# Editing a minibinder against a glutaredoxin domain-containing protein

The target is a glutaredoxin domain-containing protein, or possibly one domain of it.

Target sequence: MNFLIYGKNNCPFCEMAKQLLTQREKSFNYLTLNEDYSLDHVQDVITAKTGVPPRTFPQILVQKGDEDYVYVGGFDQLREYMAQIAE

Starting binder: SLEEAFEKIAKKYKKYFKKAFIETEDGNSEYFFLDFKNGLFVGFDEYGEAIIIERKKVSKKSKKESMKIINEVKRALKKANQ

Structure prediction before any mutation:
Amino acid sequence: MNFLIYGKNNCPFCEMAKQLLTQREKSFNYLTLNEDYSLDHVQDVITAKTGVPPRTFPQILVQKGDEDYVYVGGFDQLREYMAQIAE
Amino acid sequence: SLEEAFEKIAKKYKKYFKKAFIETEDGNSEYFFLDFKNGLFVGFDEYGEAIIIERKKVSKKSKKESMKIINEVKRALKKANQ
Repeated sequence: MNFLIYGKNNCPFCEMAKQLLTQREKSFNYLTLNEDYSLDHVQDVITAKTGVPPRTFPQILVQKGDEDYVYVGGFDQLREYMAQIAE
Repeated sequence: SLEEAFEKIAKKYKKYFKKAFIETEDGNSEYFFLDFKNGLFVGFDEYGEAIIIERKKVSKKSKKESMKIINEVKRALKKANQ
């Protein structure tokens, strides 16, 4: 399984998300706003997945094997997701 | 309150931080942050569980000093959440 994090510079929850995944030995790709993607891009991606535009950073998705990315949410939702799969 | 408990310790050790602050992600959870001058960055949830990030290499001595403060925050948040 591989996580995808849409983040930005100067983002406490983005750093927390990376550290949580690192601690749980999960692979992830981290993308930085205006370095790796535009705001319009992440708005389009998340709206396509959820039906609503994102309001916060980070925006996190997960891919299992070769499947499509599934929306996880922000840091709180990642924490909940990691607790669920640890059971 | 959780905020008062955190802010009291943040003020007590103010010289160790570039910044100490509280943030809420969209939703209900509050997080409490210490941005240490030595390069540690720490986030606490409302139950006192902490994620510690080394933004740069931190000496063993400096990390031990920071851990005293971190543990004081953990205890204060746990006590305030009872």

All structures and binding effects described here are predicted by computation rather than measured in a laboratory.

## 1. S62G

Binder S62, in helix 2, has no lasting contact with the target. Here's what S62G is predicted to do: it leaves affinity about unchanged. G62 makes no lasting contact either. The backbone hydrogen bond from binder I52 to target Q19 disappears, apparently at little cost. The start remains the running best.

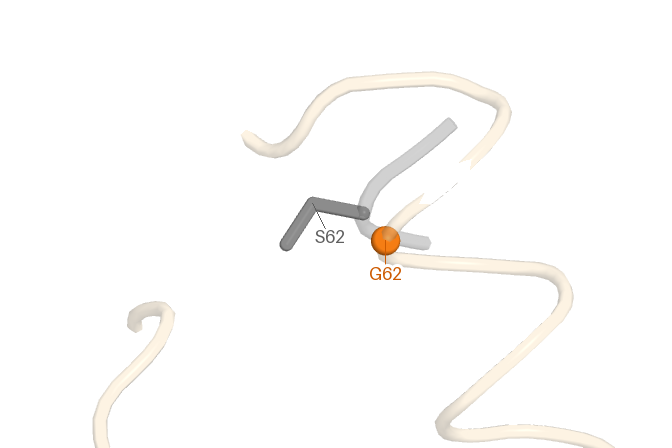
S62G, with the old side chain gray and the new orange; target residues, blue in close-ups, are too distant to appear. The close-ups each come from a single predicted structure, whose polar contacts are dashed; the text follows the consensus of the predictions, so the two can differ.

## 2. F41N/R55G

Binder F41, on strand 3, rests against target P12, while the binder's loop residue R55 forms a salt bridge with target E15. The modelled interface after F41N/R55G is plausibly far less stable. No reliable binding pose emerges. Losing the ring, the charge or both could be responsible.

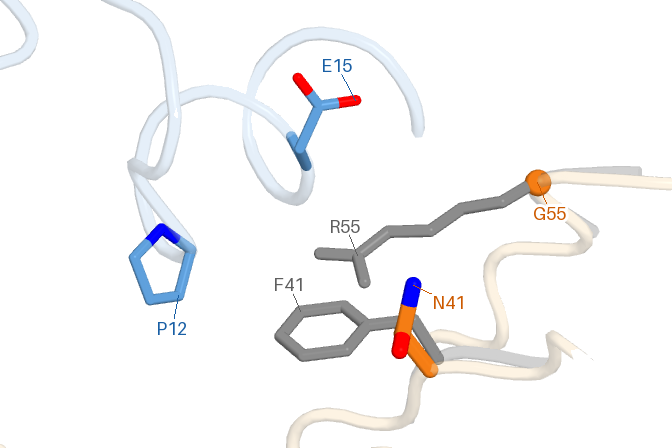
F41N/R55G beside target P12 and E15.

## 3. E25D/F41L

Binder E25, in a loop, touches target F13, G74 and F75 and hydrogen-bonds to the backbone of F75 and D76. Binder F41 meets target P12. In the prediction, this variant behaves about like the running best, and it is not kept.

The shorter D25 retains the bond to the target D76 backbone, and L41 touches target E15. Preserving a carboxylate and a sizeable hydrophobic side chain may be why the pair is tolerated.

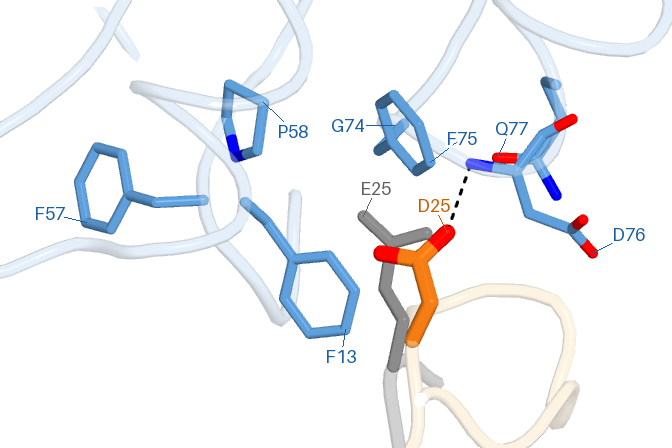
E25D among target F13, G74, F75 and D76.

## 4. E23Y/F33L

Binder E23, on strand 1, touches target F13, and binder F33, on strand 2, nestles against target P12, F13 and M16. Introduce E23Y/F33L and what you get is a large decline in predicted binding. The binder cannot be placed with confidence. Leucine may cover the nonpolar patch poorly, though the bulky tyrosine could also contribute.

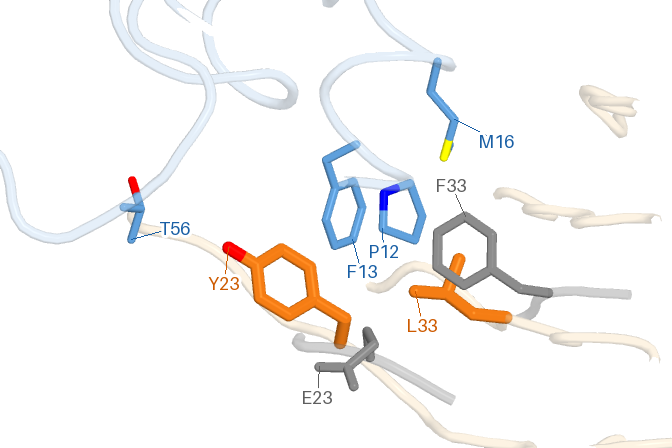
E23Y/F33L with target P12, F13, M16 and T56.

## 5. E3T/E4M

Binder E3 and E4 sit in helix 1, without persistent target contacts. Here's what E3T/E4M does to this binder: it greatly raises predicted affinity. Neither new residue engages the target steadily, so contacts do not explain the gain, and neither edit can be credited alone. Both carry forward in the new running best.

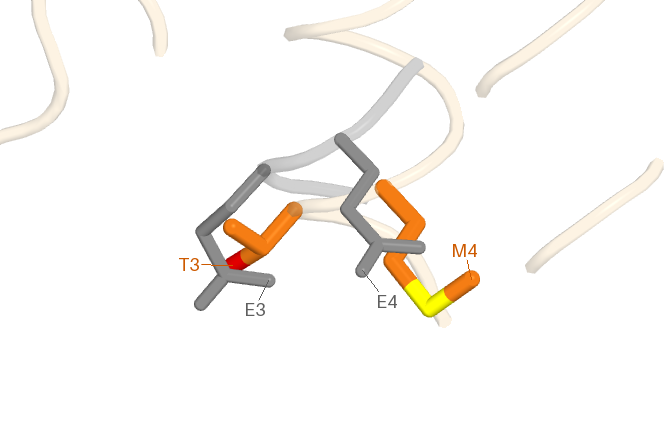
E3T/E4M, with no target residue near enough to show.

## 6. F33Y/F41A

Both binder phenylalanines touch target P12, and F33 also reaches target F13 and M16. The computed interface after F33Y/F41A is plausibly much less stable, with no dependable pose. An added hydroxyl may suit this nonpolar surface badly, and alanine probably leaves a gap, but the effects cannot be separated.

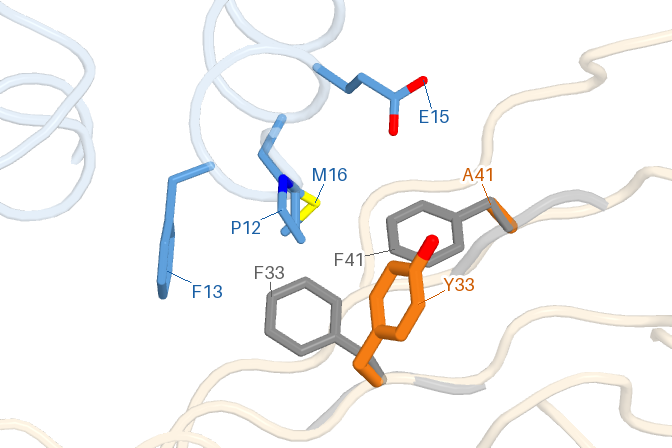
F33Y/F41A laid onto the earlier design's pose, near target P12, F13, E15 and M16.

## 7. F33Q

This edit changes only the binder ring that covers target P12, F13 and M16. Variant F33Q is predicted to behave as a severely compromised binder. No convincing bound arrangement is found, suggesting that a flexible, polar amide cannot replace a flat hydrophobic face here.

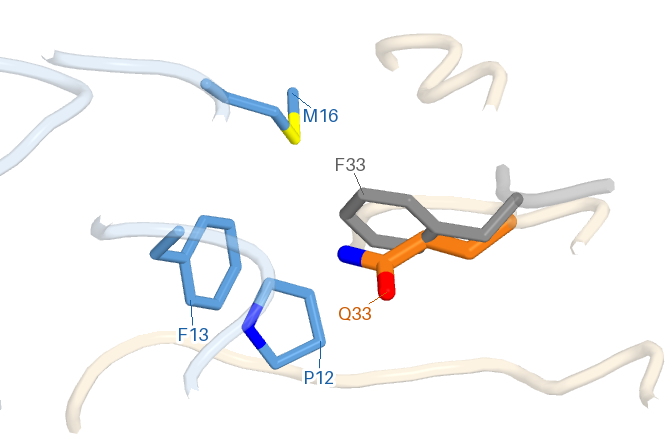
F33Q facing target P12, F13 and M16.

## 8. T24S

Binder T24, in a loop, only grazes target F13. Introduce T24S and you get an improvement in predicted binding.

S24 still only grazes F13, but its neighbours gain contacts. Binder N28 touches target D76 and hydrogen-bonds to target Q77, while binder S29 adds a backbone hydrogen bond to D76. Removing threonine's methyl group may let the loop settle more comfortably. T24S joins E3T/E4M in the running best.

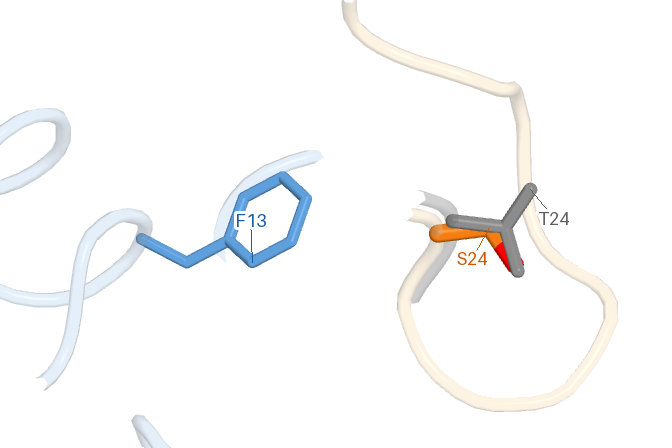
T24S next to target F13.

## 9. E25T

Binder E25 lies against target F13, G74 and F75, bonding to the backbone of F75 and D76. After E25T, the modelled interface is plausibly far less stable.

T25 touches F13 and hydrogen-bonds to D76, but both bonds to the target backbone vanish, as do the loop contacts gained with T24S. Since aspartate is tolerated in variant 3, the carboxylate probably matters more than the length.

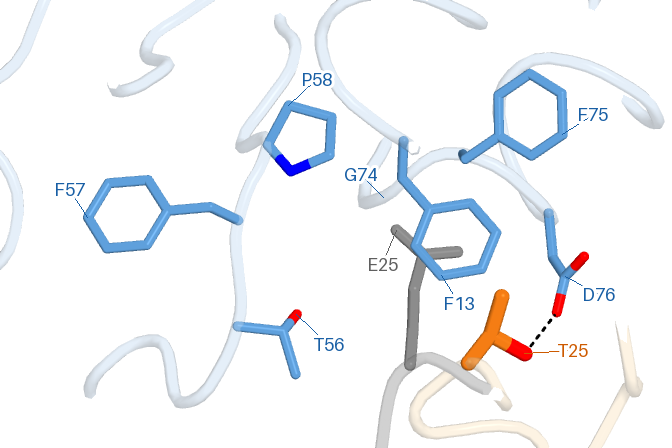
E25T with target F13, G74, F75 and D76.

## 10. D45V

Binder D45, on strand 3, forms a salt bridge with target R79. Variant D45V behaves as a weaker binder in the prediction. V45 touches target F75 and R79, and binder E46 also settles against R79, but position 45 loses its salt bridge and the newer loop contacts disappear. Added nonpolar contact seems a poor trade for the charge pair.

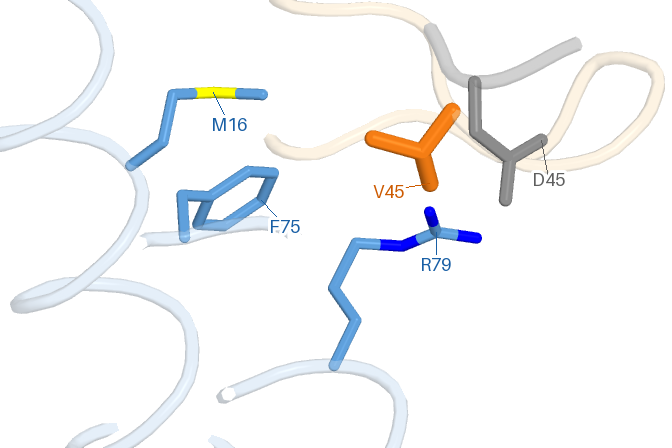
D45V near target M16, F75 and R79.

## 11. F33V/R55Q

Binder F33 covers target P12, F13 and M16, while binder R55 pairs with target E15. Here's what F33V/R55Q does: it sharply lowers predicted affinity. There is no trustworthy pose to inspect. Valine is probably too small for the patch and glutamine lacks the charge, though the share of each is unknown.

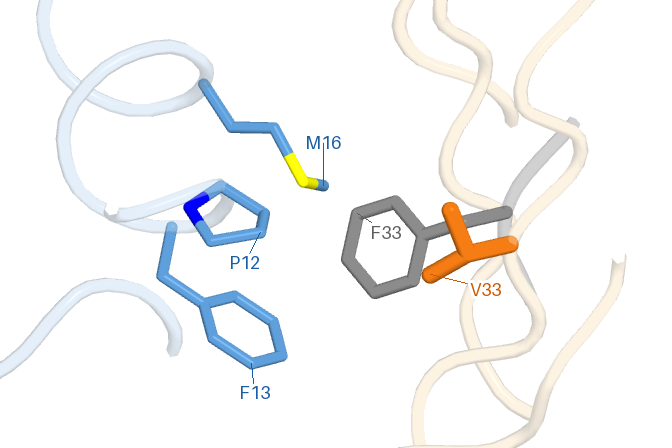
F33V beside target P12, F13 and M16.

## 12. E23R/I53T

Binder E23 touches target F13, and binder I53, on strand 4, lies along target E15, M16 and Q19. Introduce E23R/I53T and predicted binding declines.

R23 still touches F13, whereas T53 only brushes E15 and Q19. Binder F41 gains contact with E15. Thinner packing along this target helix is a likely cause, although the charge reversal at binder position 23 may matter too.

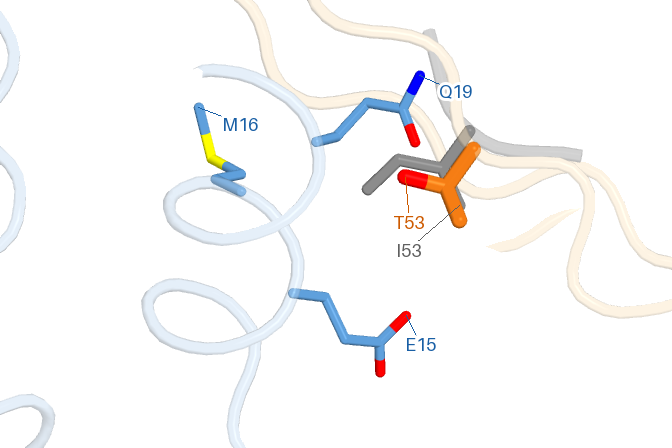
I53T against target E15, M16 and Q19.

## 13. F33I

Isoleucine replaces the binder ring that meets target P12, F13 and M16. The predicted interface after F33I is plausibly far less stable, and its geometry is uncertain. Hydrophobicity alone appears insufficient: a branched aliphatic side chain probably cannot match the ring's breadth and reach.

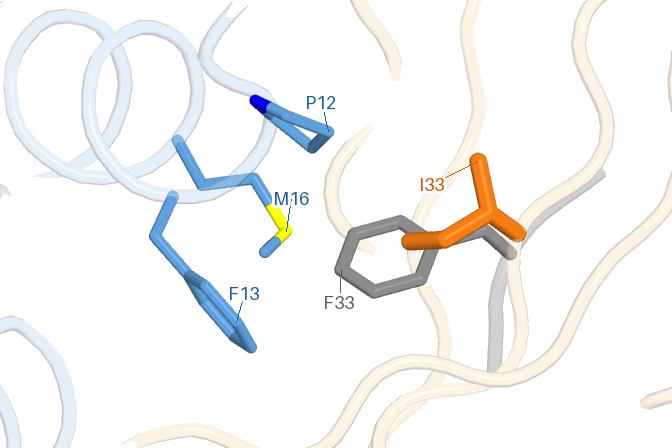
F33I with target P12, F13 and M16.

## 14. Y31I

Binder Y31, on strand 2, contacts target F13, F75 and R79 and hydrogen-bonds to D76 and R79. Variant Y31I is modelled as a compromised binder. I31 still touches both target phenylalanines but makes neither hydrogen bond. Tyrosine likely suits this spot because its ring serves the nonpolar side and its hydroxyl the charged side.

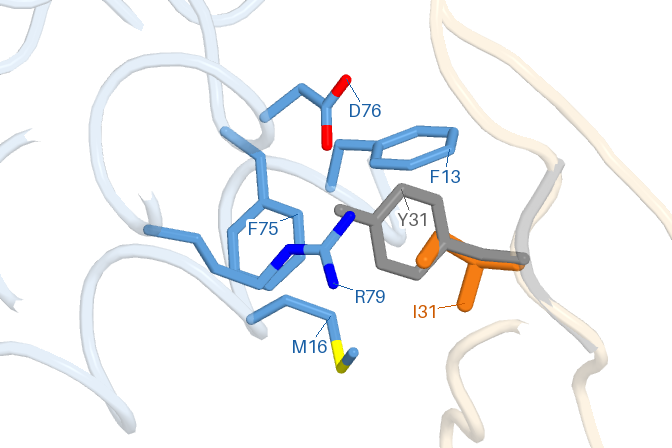
Y31I among target F13, F75, D76 and R79.

## 15. I51Q/I52N

On binder strand 4, I51 contacts target M16, Q19, L20 and F75, and the I52 backbone hydrogen-bonds to Q19. Here's what I51Q/I52N does: it greatly lowers computed affinity.

Q51 loses L20 and F75, and N52 only skims Q19. The loop contacts gained with T24S also go, and binder E25 sits near the like-charged target D76. Two polar replacements plausibly undermine the strand's hydrophobic packing.

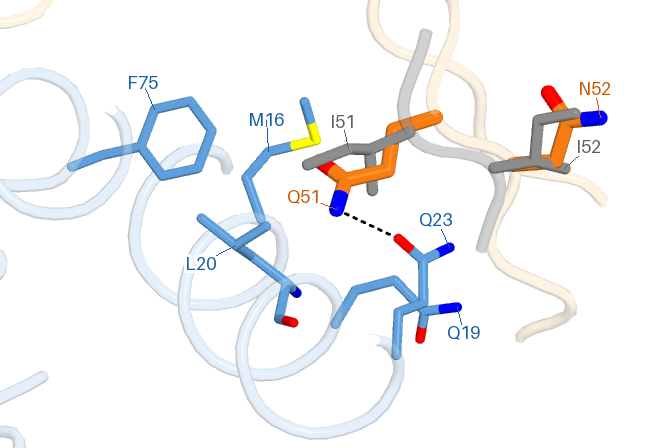
I51Q/I52N with target M16, Q19, L20 and F75.

## 16. F41W/I52V

Binder F41 leans on target P12, and binder I52 bonds through its backbone to target Q19. Introduce F41W/I52V and you get a steep decline in expected binding.

W41 touches target P12 and M16, but V52 hardly meets Q19. Binder I51 loses target L20, binder I53 loses M16, and binder R55 loses its salt bridge to target E15. The larger ring may push strand 4 aside, though I52V cannot be excluded as a cause.

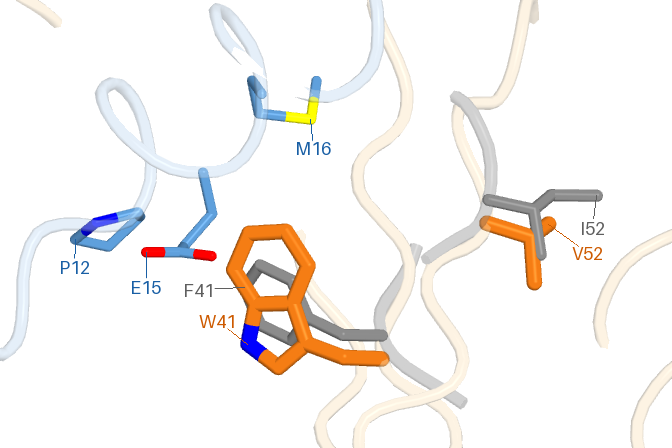
F41W/I52V near target P12, E15 and M16.

## 17. F41V

Here binder F41, which touches target P12, changes alone. The modelled interface after F41V is plausibly less stable. V41 holds no consistent target contact. Valine is probably too short, since the longer leucine of variant 3 still reaches the target.

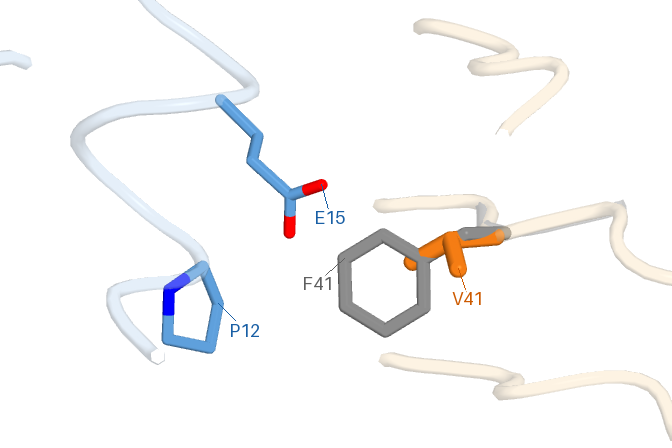
F41V beside target P12 and E15.

## 18. F33L/E46D

Binder F33 spans target P12, F13 and M16, and the binder's loop residue E46 forms a salt bridge with target R79. This variant is predicted to behave as a much weaker binder.

L33 keeps only M16, and D46 loses the bridge. Binder F21 leaves P12, binder N28 loses its contacts, and binder E25 and D26 lie near the like-charged target D76. Both shortened side chains may contribute to the poorer fit.

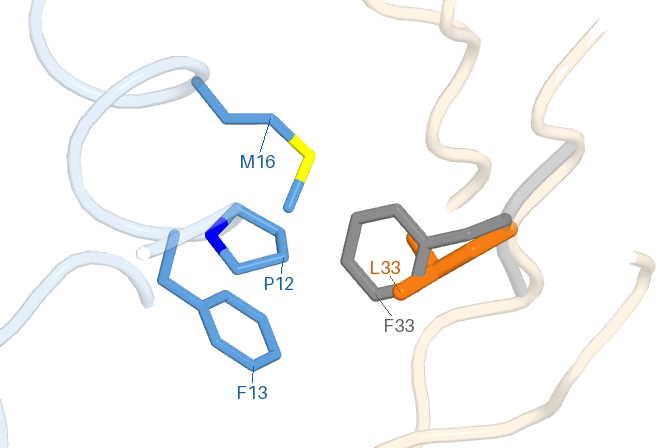
F33L facing target P12, F13 and M16.

## 19. S29K

Binder S29, in a loop, hydrogen-bonds to target D76 through both backbone and side chain. Here's what S29K does: it keeps predicted affinity about unchanged.

K29 trades those bonds for a salt bridge with target E80 but sits near the positive target R79. Binder N28 loses its contacts, and binder E25 approaches the like-charged D76. Gains and losses may roughly cancel, and the edit is not kept.

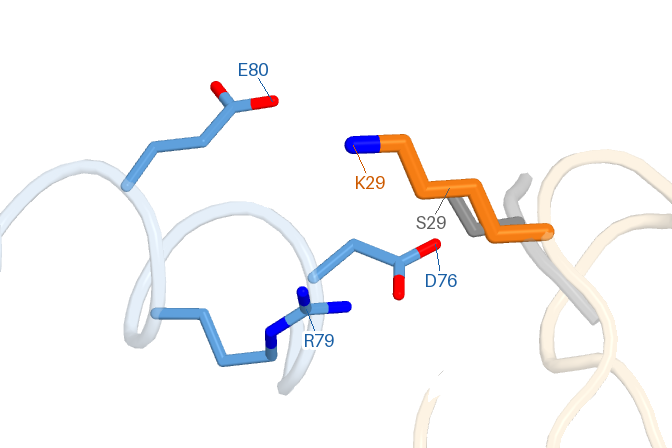
S29K with target D76, R79 and E80.

## The resulting design

The overall best is variant 8, carrying E3T/E4M/T24S. It has a confidently modelled interface and is predicted to bind far better than the start.

Final binder: SLTMAFEKIAKKYKKYFKKAFIESEDGNSEYFFLDFKNGLFVGFDEYGEAIIIERKKVSKKSKKESMKIINEVKRALKKANQ

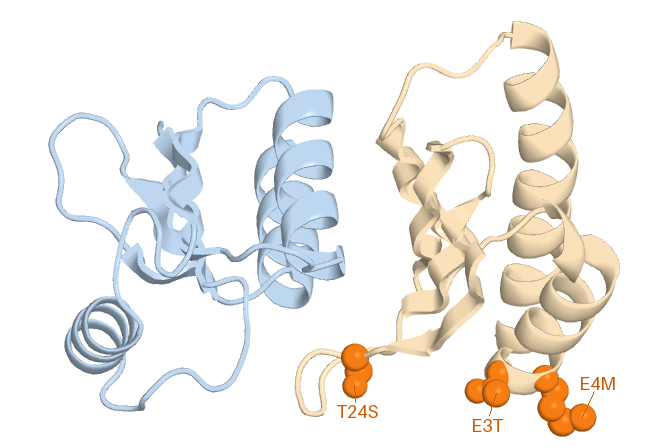
The final complex, with the target pale blue, the binder pale orange and the E3T/E4M/T24S side chains as orange spheres.

## What this target wants from a binder

The predictions favor hydrophobic cover over target P12, F13, M16 and F75. Binder F33 appears central: every variant replacing it fares far worse, including the single edits to glutamine and isoleucine. Binder position 41 suits phenylalanine, or perhaps leucine, while I51 and I53 supply nonpolar packing along the target helix.

Around that patch, they favor a carboxylate at binder position 25 for the target backbone near D76, tyrosine at 31 for both packing and hydrogen bonds, and an acid at 45 facing target R79. They also prefer serine to threonine at binder position 24, and the binder pair T3 and M4, whose benefit the contacts leave unexplained.

The predictions argue against removing the ring at binder position 33, putting valine at 41, or neutralizing 25 or 45. With less certainty, because the edits come in pairs, they also disfavor tryptophan at 41 and polar replacements along strand 4.